The target is a winged helix-turn-helix transcriptional regulator from Bacillota. Its binding site spans helices, a loop and strands, and mixes charged side chains with leucines and aromatic rings. The binder is an antibody Fv.

Target sequence: MGQTEISARRFHLLSDPIRLKIILLLRDGEMCVGDLAETLGLSQPKVSYHLKLMHTENLLQRRTEGTWSYYSLTTDVRDWVKKEVDDLLSIAPVAHSN

Starting design: VH: QVQLQESGPGLVKPSETLSLTCTVSGFIVEKEFWHWVRQAPGKGLEWLGVIYPFGITRYNTPFTSRLTISVDTSKNQFSLKLSSVTAADTAVYYCARTYRKALDHWGQGTLVTVSS VL: EIVLTQSPDFQSVTPKEKVTITCRASQSVSRVLHWYQQKPDQSPKLLIKHASTLQSGIPSRFSGSGSGTDFTLTINSLEAEDAATYYCQQARSFLYTFGQGTKLEIK

The two are predicted to dock like this:
Amino acid sequence: MGQTEISARRFHLLSDPIRLKIILLLRDGEMCVGDLAETLGLSQPKVSYHLKLMHTENLLQRRTEGTWSYYSLTTDVRDWVKKEVDDLLSIAPVAHSN
Amino acid sequence: QVQLQESGPGLVKPSETLSLTCTVSGFIVEKEFWHWVRQAPGKGLEWLGVIYPFGITRYNTPFTSRLTISVDTSKNQFSLKLSSVTAADTAVYYCARTYRKALDHWGQGTLVTVSS
Amino acid sequence: EIVLTQSPDFQSVTPKEKVTITCRASQSVSRVLHWYQQKPDQSPKLLIKHASTLQSGIPSRFSGSGSGTDFTLTINSLEAEDAATYYCQQARSFLYTFGQGTKLEIK
């Protein structure tokens, strides 16, 4: 899988209003699936789907306590985006003057 | 420089609506987590509710039918309305912000007295 | 609702002594428990966040410990300015709750 396909998949993660709201809520710290679902007015399966996508791309981390799963941001989202842009732009430019 | 400042009438009649505004400086009001907390004279702290980024609210159970928290982005303010007040609603009202679930900034508080 | 019970309700303390205040939760709040100081006629001020993390600008004589249901605020060498009411608060649930408060007075 090429870098452009990888980066496109990761940027697409940020192009969904539900996932952006999850990011905004998680700025205040970790939340369990039930609290996220109730706050967003969505079913738990629907929220879990988005959390899995975000976790798979290392935007979120997951902690288990008893039967509950808690999600939090792995890092500052700006840093997560910057890293992906830096990786994409590390493709060497064609050395061509004038 | 971060400041939160409560404002509103200090006296409200029973059965009327208590209305307060918190003026925010140093933060963008629609991007933070804003809370109202109150304290009856000589009593402890009571959490009333929160407004999240994008305008979703959560209220303490006894207040779900009477409380409205809202944001005015043009004035960088958020507000509280508590309907059908009684003497039991007499308290100092604080606006506050959370960061990582801790209430790290508080207004100075404003006393609201509910009396005929 | 998660109920927080503080102990003691009141304590009269000699300066330079060690003071311990406890907070017990009716169910686990993990480490999402915070401590506030409120002096007369003032707003609450955050002291300790997430059980043990000292808030910026708070003197190092304040410390916190605990997890789950049992939490402690410690003032290692009490100063006269520490006379205040202290509250614990949990935010594990969206429904924030406070303990009933502990009032410290100076002898």
């Amino acid at each position: 899988m090429g870098q452009t396909e990888i980066s496109a998949r990761r940027f697409h993660l940020l192009s969904d209003p539900i996932r952006l709201k999850i990011i905004l809520l998680l700025r205040d710290g970790e939340m369990c699936v039930g609290d996220l679902a109730e706050t967003l007015g969505l079913s738990q399966p629907k929220v879990s789907y988005h959390l899995k996508l975000m976790h798979t791309e290392n935007l979120l981390q997951r902690r288990t306590e008893g039967t509950w799963s808690y999600y939090s941001l792995t890092t500052d989202v700006r840093d997560w985006v910057k890293k992906e842009v830096d990786d994409l732009l590390s493709i060497a430019p064609v050395a061509h003057s004038n | 420089q971060v400041q939160l400042q409560e404002s509103g009438p200090g006296l409200v009649k029973p059965s009327e609506t208590l209305s307060l505004t918190c003026t925010v400086s140093g933060f963008i009001v629609e991007k933070e987590f804003w809370h109202w907390v109150r304290q009856a004279p000589g009593k402890g702290l009571e959490w009333l509710g929160v407004i999240y980024p994008f305008g979703i609210t959560r209220y303490n159970t006894p207040f779900t039918s009477r409380l409205t928290i809202s944001v005015d982005t043009s004035k960088n303010q958020f507000s509280l309305k508590l309907s059908s007040v009684t003497a039991a609603d007499t308290a100092v009202y604080y606006c506050a912000r959370t960061y990582r679930k801790a209430l790290d900034h508080w207004g100075q508080g404003t006393l609201v007295t509910v009396s005929s | 609702e998660i109920v927080l019970t503080q102990s003691p309700d009141f304590q009269s303390v000699t300066p330079k002594e060690k003071v311990t205040i406890t907070c017990r939760a009716s169910q686990s709040v993990s480490r999402v428990l915070h401590w506030y100081q409120q002096k007369p006629d003032q707003s609450p001020k955050l002291l300790i966040k997430h059980a043990s993390t000292l808030q910026s600008g708070i003197p190092s004589r304040f410390s916190g410990s605990g997890s789950g249901t049992d939490f402690t605020l410690t003032i290692n060498s009490l100063e006269a300015e520490d006379a205040a009411t202290y509250y614990c608060q949990q935010a594990r649930s969206f429904l924030y709750t406070f303990g009933q408060g502990t009032k410290l007075e100076i002898k």

Residues are numbered sequentially along each chain, not by an antibody scheme. The target's helices contribute K21, L24, L25, R27, D28, D35, E38, T39 and L40 to the site, its loop G29 through C32, and its strands R63, E65, W68 and Y70.

All structures and binding outcomes here are computed predictions, not measurements. Each candidate is made from and compared with the reference, the best design so far.

Q: Does light-chain R92L, in CDR-L3, strengthen the binder's predicted hold on the target?

A: Yes, it strengthens predicted binding. The arginine forms a salt bridge with target E65 and a hydrogen bond to target Y70, whereas leucine rests against target E30 and Y70. Light-chain F94 also gains packing and a backbone hydrogen bond with target D35, while heavy-chain E32 loses its salt bridge to target R27. Nonpolar contact seems to suit this spot better than charge pairing. This candidate becomes the reference.

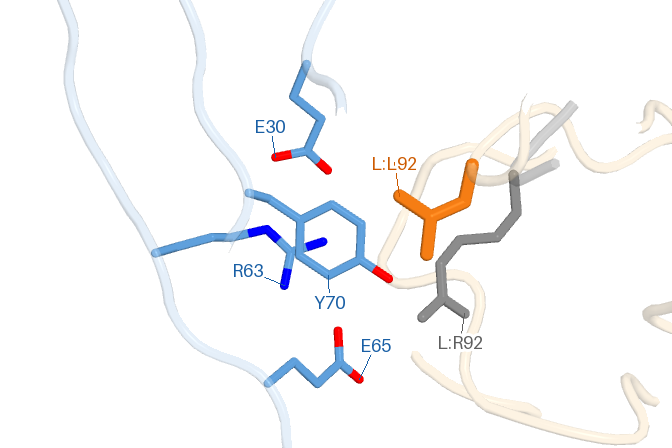
Light-chain R92L is shown with target E30, R63, E65 and Y70, with the old side chain gray, the new one orange and target residues blue. Only one of the repeated predictions is pictured each time, with dashes for its possible hydrogen bonds; the description keeps to bonds found in a majority of the models.

Q: Would light-chain L92K hurt the binder's modelled grip?

A: Yes, it is expected to weaken binding. Lysine restores a salt bridge to target E65 and still touches Y70, but gives up the packing on E30. Light-chain S28 loses its hydrogen bond to target E65, and light-chain F94 its contacts with target D35. The charge pair apparently cannot repay these losses, and leucine stays.

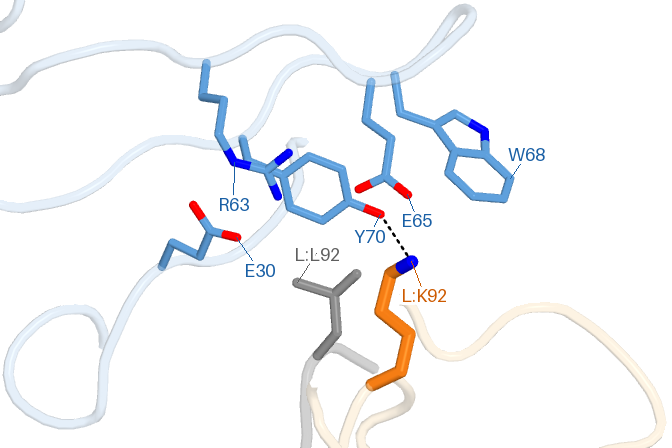
Light-chain L92K is shown with target E30, R63, E65, W68 and Y70.

Q: Does light-chain S30F, in CDR-L1, make this a weaker binder in the model?

A: Yes, it is predicted to be weaker. Serine's hydrogen bond to target R63 gives way to a ring lying against target E65 and Y70. Three other contacts disappear: light-chain S28 with target E65, light-chain L92 with target E30, and heavy-chain I56 with target T39. The bulky ring may disturb the surrounding fit, and the reference keeps serine.

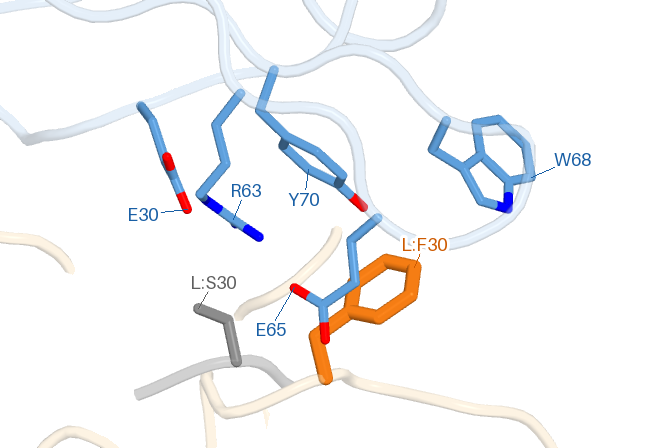
Light-chain S30F is shown with target E30, R63, E65, W68 and Y70.

Q: Is heavy-chain F33N, in CDR-H1, predicted to strengthen or weaken binding?

A: Neither; predicted binding stays about the same. Phenylalanine packs against target L25 and D28, while asparagine only grazes D28. The hydrogen bond from heavy-chain T98 to target D28 also goes. The contacts do not explain why these losses cost so little. The replacement is not carried forward.

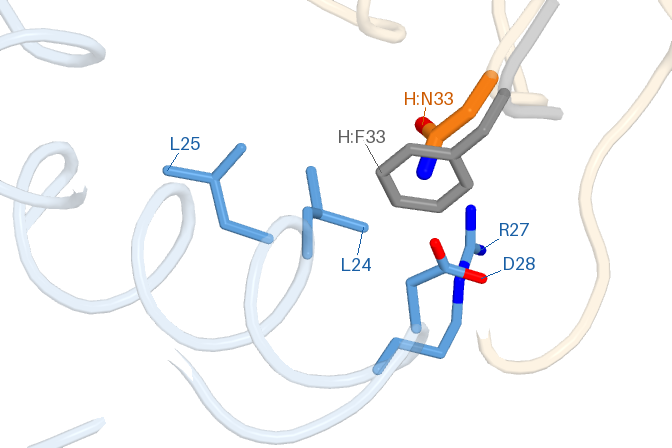
Heavy-chain F33N is shown with target L24, L25, R27 and D28.

Q: May I ask whether heavy-chain F54A, in CDR-H2, is expected to bind less or more avidly than the reference?

A: More avidly, by prediction. The phenylalanine lies against the target's helical residues K21, L24 and L25, whereas alanine hardly reaches L24. No new contact accounts for the gain, though the ring may be too large to sit comfortably here. The reference now carries light-chain R92L + heavy-chain F54A.

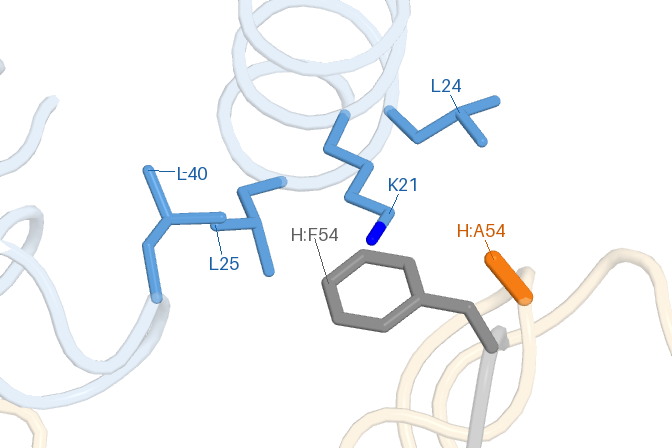
Heavy-chain F54A is shown with target K21, L24, L25 and L40.

Q: I'm worried light-chain L92N might wreck predicted binding. Should I be?

A: Yes, in that binding is predicted to worsen. Asparagine offers a hydrogen bond to target Y70 in place of leucine's packing against E30 and Y70. As with arginine, a polar link to the tyrosine seems a poor substitute for nonpolar contact with both residues. The reference stands.

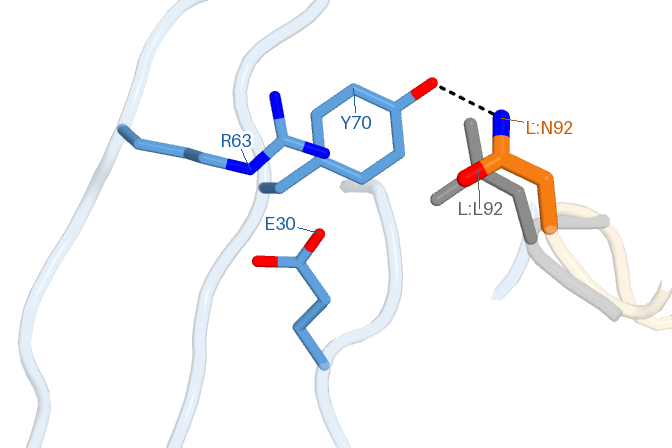
Light-chain L92N is shown with target E30, R63 and Y70.

Q: Does light-chain S28Y, in CDR-L1, tighten the modelled hold on the target?

A: No, predicted binding gets weaker. Serine hydrogen-bonds to target E65, while tyrosine merely leans on it. Tyrosine has a hydroxyl too, but probably carries it too far from the backbone to make the same bond. Serine is retained.

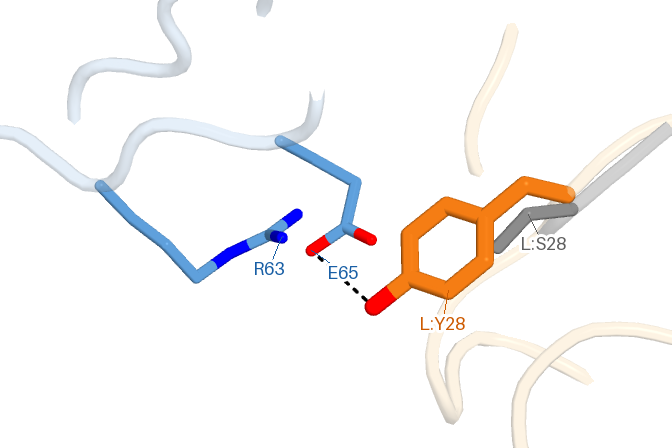
Light-chain S28Y is shown with target R63 and E65.

Q: Would light-chain S30K hurt the binder's predicted grip?

A: Yes, it is expected to weaken binding greatly. Lysine gains a salt bridge to target E65 and a hydrogen bond to Y70, but puts a positive charge beside target R63, serine's former hydrogen-bond partner. Also lost are the bond from light-chain S28 to target E65, the packing of light-chain L92 on target Y70, and the backbone bond from light-chain F94 to target D35. Repulsion and disturbed neighbours likely outweigh the new bonds. The candidate is set aside.

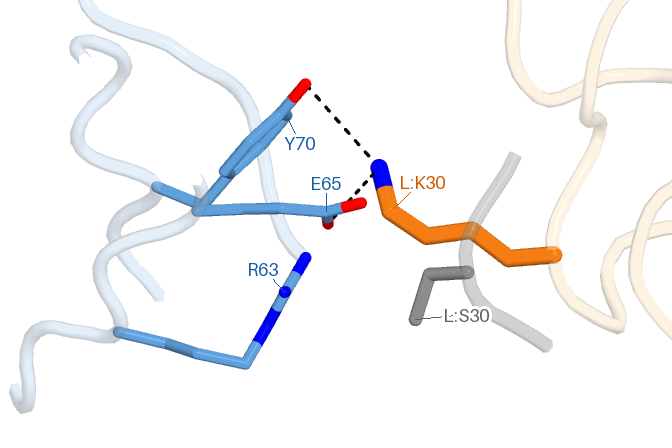
Light-chain S30K is shown with target R63, E65 and Y70.

Q: Does light-chain L92V make the antibody a weaker binder in the model?

A: Yes, predicted binding is weaker. Valine keeps contact with target Y70 but not E30. It is one carbon shorter than leucine, which suggests that this position needs reach as well as nonpolar character. Leucine remains in the reference.

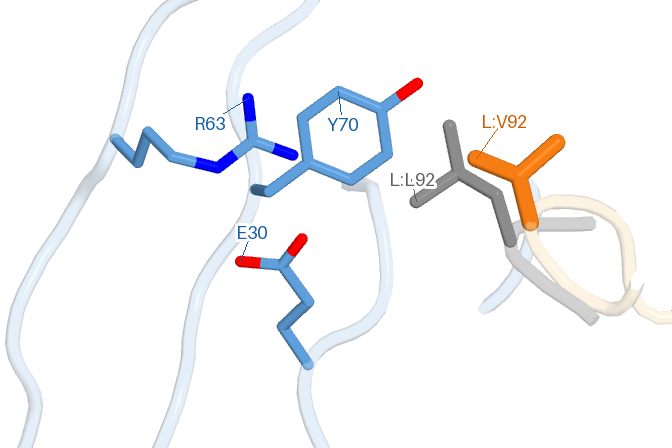
Light-chain L92V is shown with target E30, R63 and Y70.

Q: Is heavy-chain A54V predicted to strengthen or weaken binding?

A: Neither; predicted binding holds about level. Valine turns alanine's glancing contact with target L24 into proper packing, to no evident benefit. Taken with the phenylalanine result, this suggests that modest size matters more here than added contact. Alanine stays.

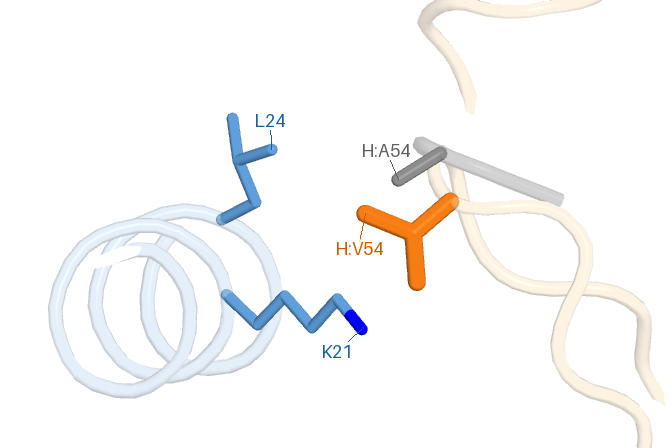
Heavy-chain A54V is shown with target K21 and L24.

Q: Could you tell me whether light-chain V32R, in CDR-L1, is expected to bind less or more avidly than the reference?

A: Less avidly, the model predicts. Valine only brushes target E30. Arginine forms a salt bridge with it and packs against both E30 and Y70, but comes close to the positive charge of target R63. Elsewhere, heavy-chain I56 gains contact with target L25, and light-chain S30 a hydrogen bond to target E65. Heavy-chain K101, however, loses its backbone-to-backbone bond with target D28, its packing on G29 and its bond to the E30 backbone. Those losses and the repulsion plausibly outweigh the gains, and valine is kept.

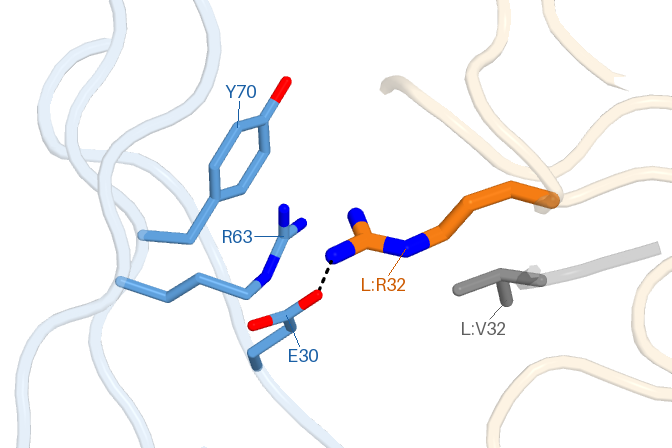
Light-chain V32R is shown with target E30, R63 and Y70.

Q: Should I worry that light-chain Q27M, in CDR-L1, might spoil predicted binding?

A: No, it seems to leave predicted binding alone. Glutamine scarcely meets target W68, and methionine makes no consistent target contact. This position at the rim appears to contribute little with either side chain. The reference is unchanged.

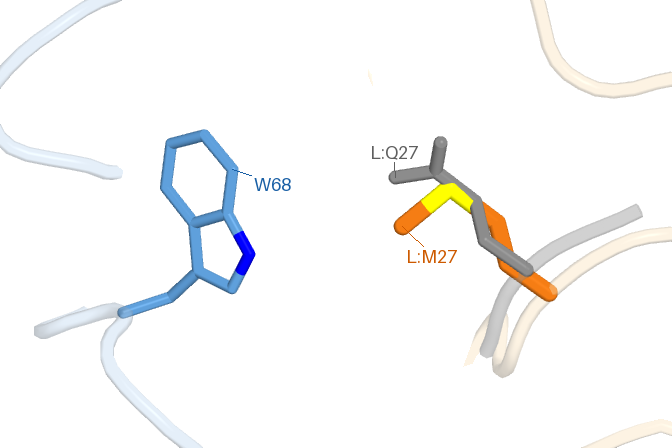
Light-chain Q27M is shown with target W68.

Q: Does light-chain S28T strengthen the binder's computed hold?

A: No, predicted binding stays roughly where it is. Threonine preserves serine's hydrogen bond to target E65. Set beside the tyrosine result, this points to a hydroxyl near the backbone as the useful feature. The reference keeps serine.

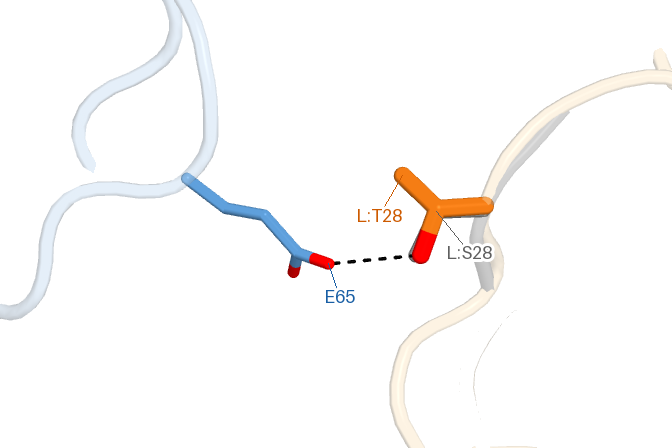
Light-chain S28T is shown with target E65.

Q: Would light-chain L92K hurt the modelled grip now that the reference includes heavy-chain F54A?

A: Yes, it is again predicted to weaken binding. Lysine pairs with target E65 and touches Y70, but loses leucine's contact with E30 and here sits near the like-charged R63. No contacts are lost elsewhere this time, which suggests that the drawback lies at the position itself. Leucine is retained.

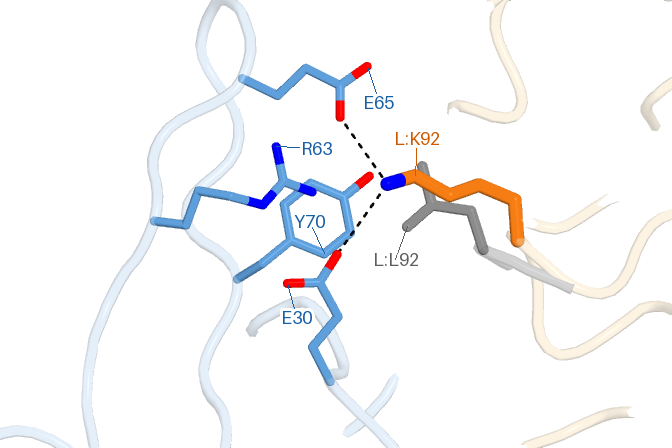
Light-chain L92K is shown with target E30, R63, E65 and Y70.

Q: Does light-chain S93H, in CDR-L3, make this a weaker binder in the model?

A: No, it is predicted to be a much stronger one. Serine makes only faint contact with target D35. Histidine nestles against target C32, W68 and Y70 and hydrogen-bonds to Y70. Its polar ring probably suits this patch because it can both pack with aromatic side chains and bond to the tyrosine. Heavy-chain R58 also gains a salt bridge to target D35, heavy-chain I56 meets target L25, and light-chain F94 meets target M31, although heavy-chain Y52 leaves target T39. This candidate becomes the reference.

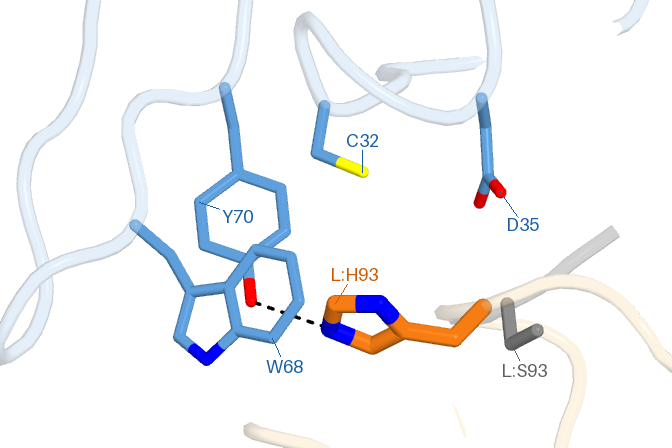
Light-chain S93H is shown with target C32, D35, W68 and Y70.

The best design overall is heavy-chain F54A + light-chain R92L + light-chain S93H. It is predicted to bind far better than the starting design, and its interface is modelled with confidence.

Final design: VH: QVQLQESGPGLVKPSETLSLTCTVSGFIVEKEFWHWVRQAPGKGLEWLGVIYPAGITRYNTPFTSRLTISVDTSKNQFSLKLSSVTAADTAVYYCARTYRKALDHWGQGTLVTVSS VL: EIVLTQSPDFQSVTPKEKVTITCRASQSVSRVLHWYQQKPDQSPKLLIKHASTLQSGIPSRFSGSGSGTDFTLTINSLEAEDAATYYCQQALHFLYTFGQGTKLEIK

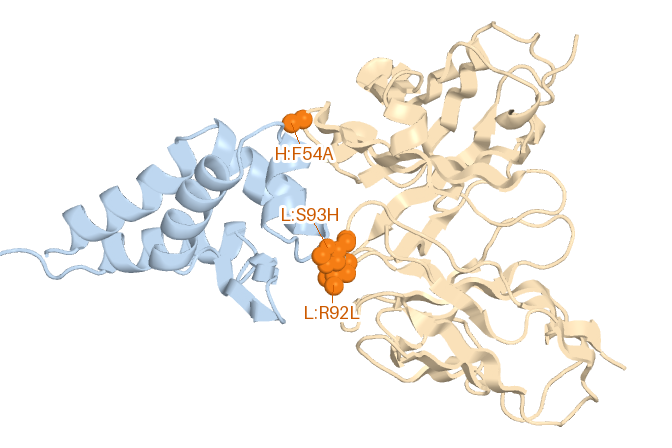
The whole final complex is shown with the target pale blue, the binder pale orange and the side chains that differ from the start as orange spheres.

Q: What does this target want from a binder?

A: The predictions favor close packing by CDR-L3 around target Y70. At light-chain 92, leucine spans target E30 and Y70 and does better than arginine, lysine, asparagine or valine. At light-chain 93, histidine supplies a ring that fits against target C32, W68 and Y70 and makes a hydrogen bond. Light-chain F94 extends this surface to target M31 and D35. In CDR-L1, small hydroxyl side chains are favored: serine or threonine at light-chain 28 to bond with target E65, and serine at light-chain 30, although its bond to target R63 is not among the final contacts.

The heavy chain covers the target's helices and the start of the loop in the model. Its T98, R100 and K101 hydrogen-bond to target D28, its R58 pairs with target D35 and E38, and its Y52, P53 and I56 cover target L24 and L25, though none of these positions is tested by replacement. Heavy-chain 54 does better with alanine or valine than with phenylalanine, while heavy-chain 33 tolerates asparagine and light-chain 27 tolerates methionine.

The predictions argue against large aromatic rings at light-chain 28 and 30, and against positive charges at light-chain 30, 32 and 92. Target E30 and E65 offer salt bridges to those charges, but target R63 lies close by, and every such pairing tried comes with weaker predicted binding.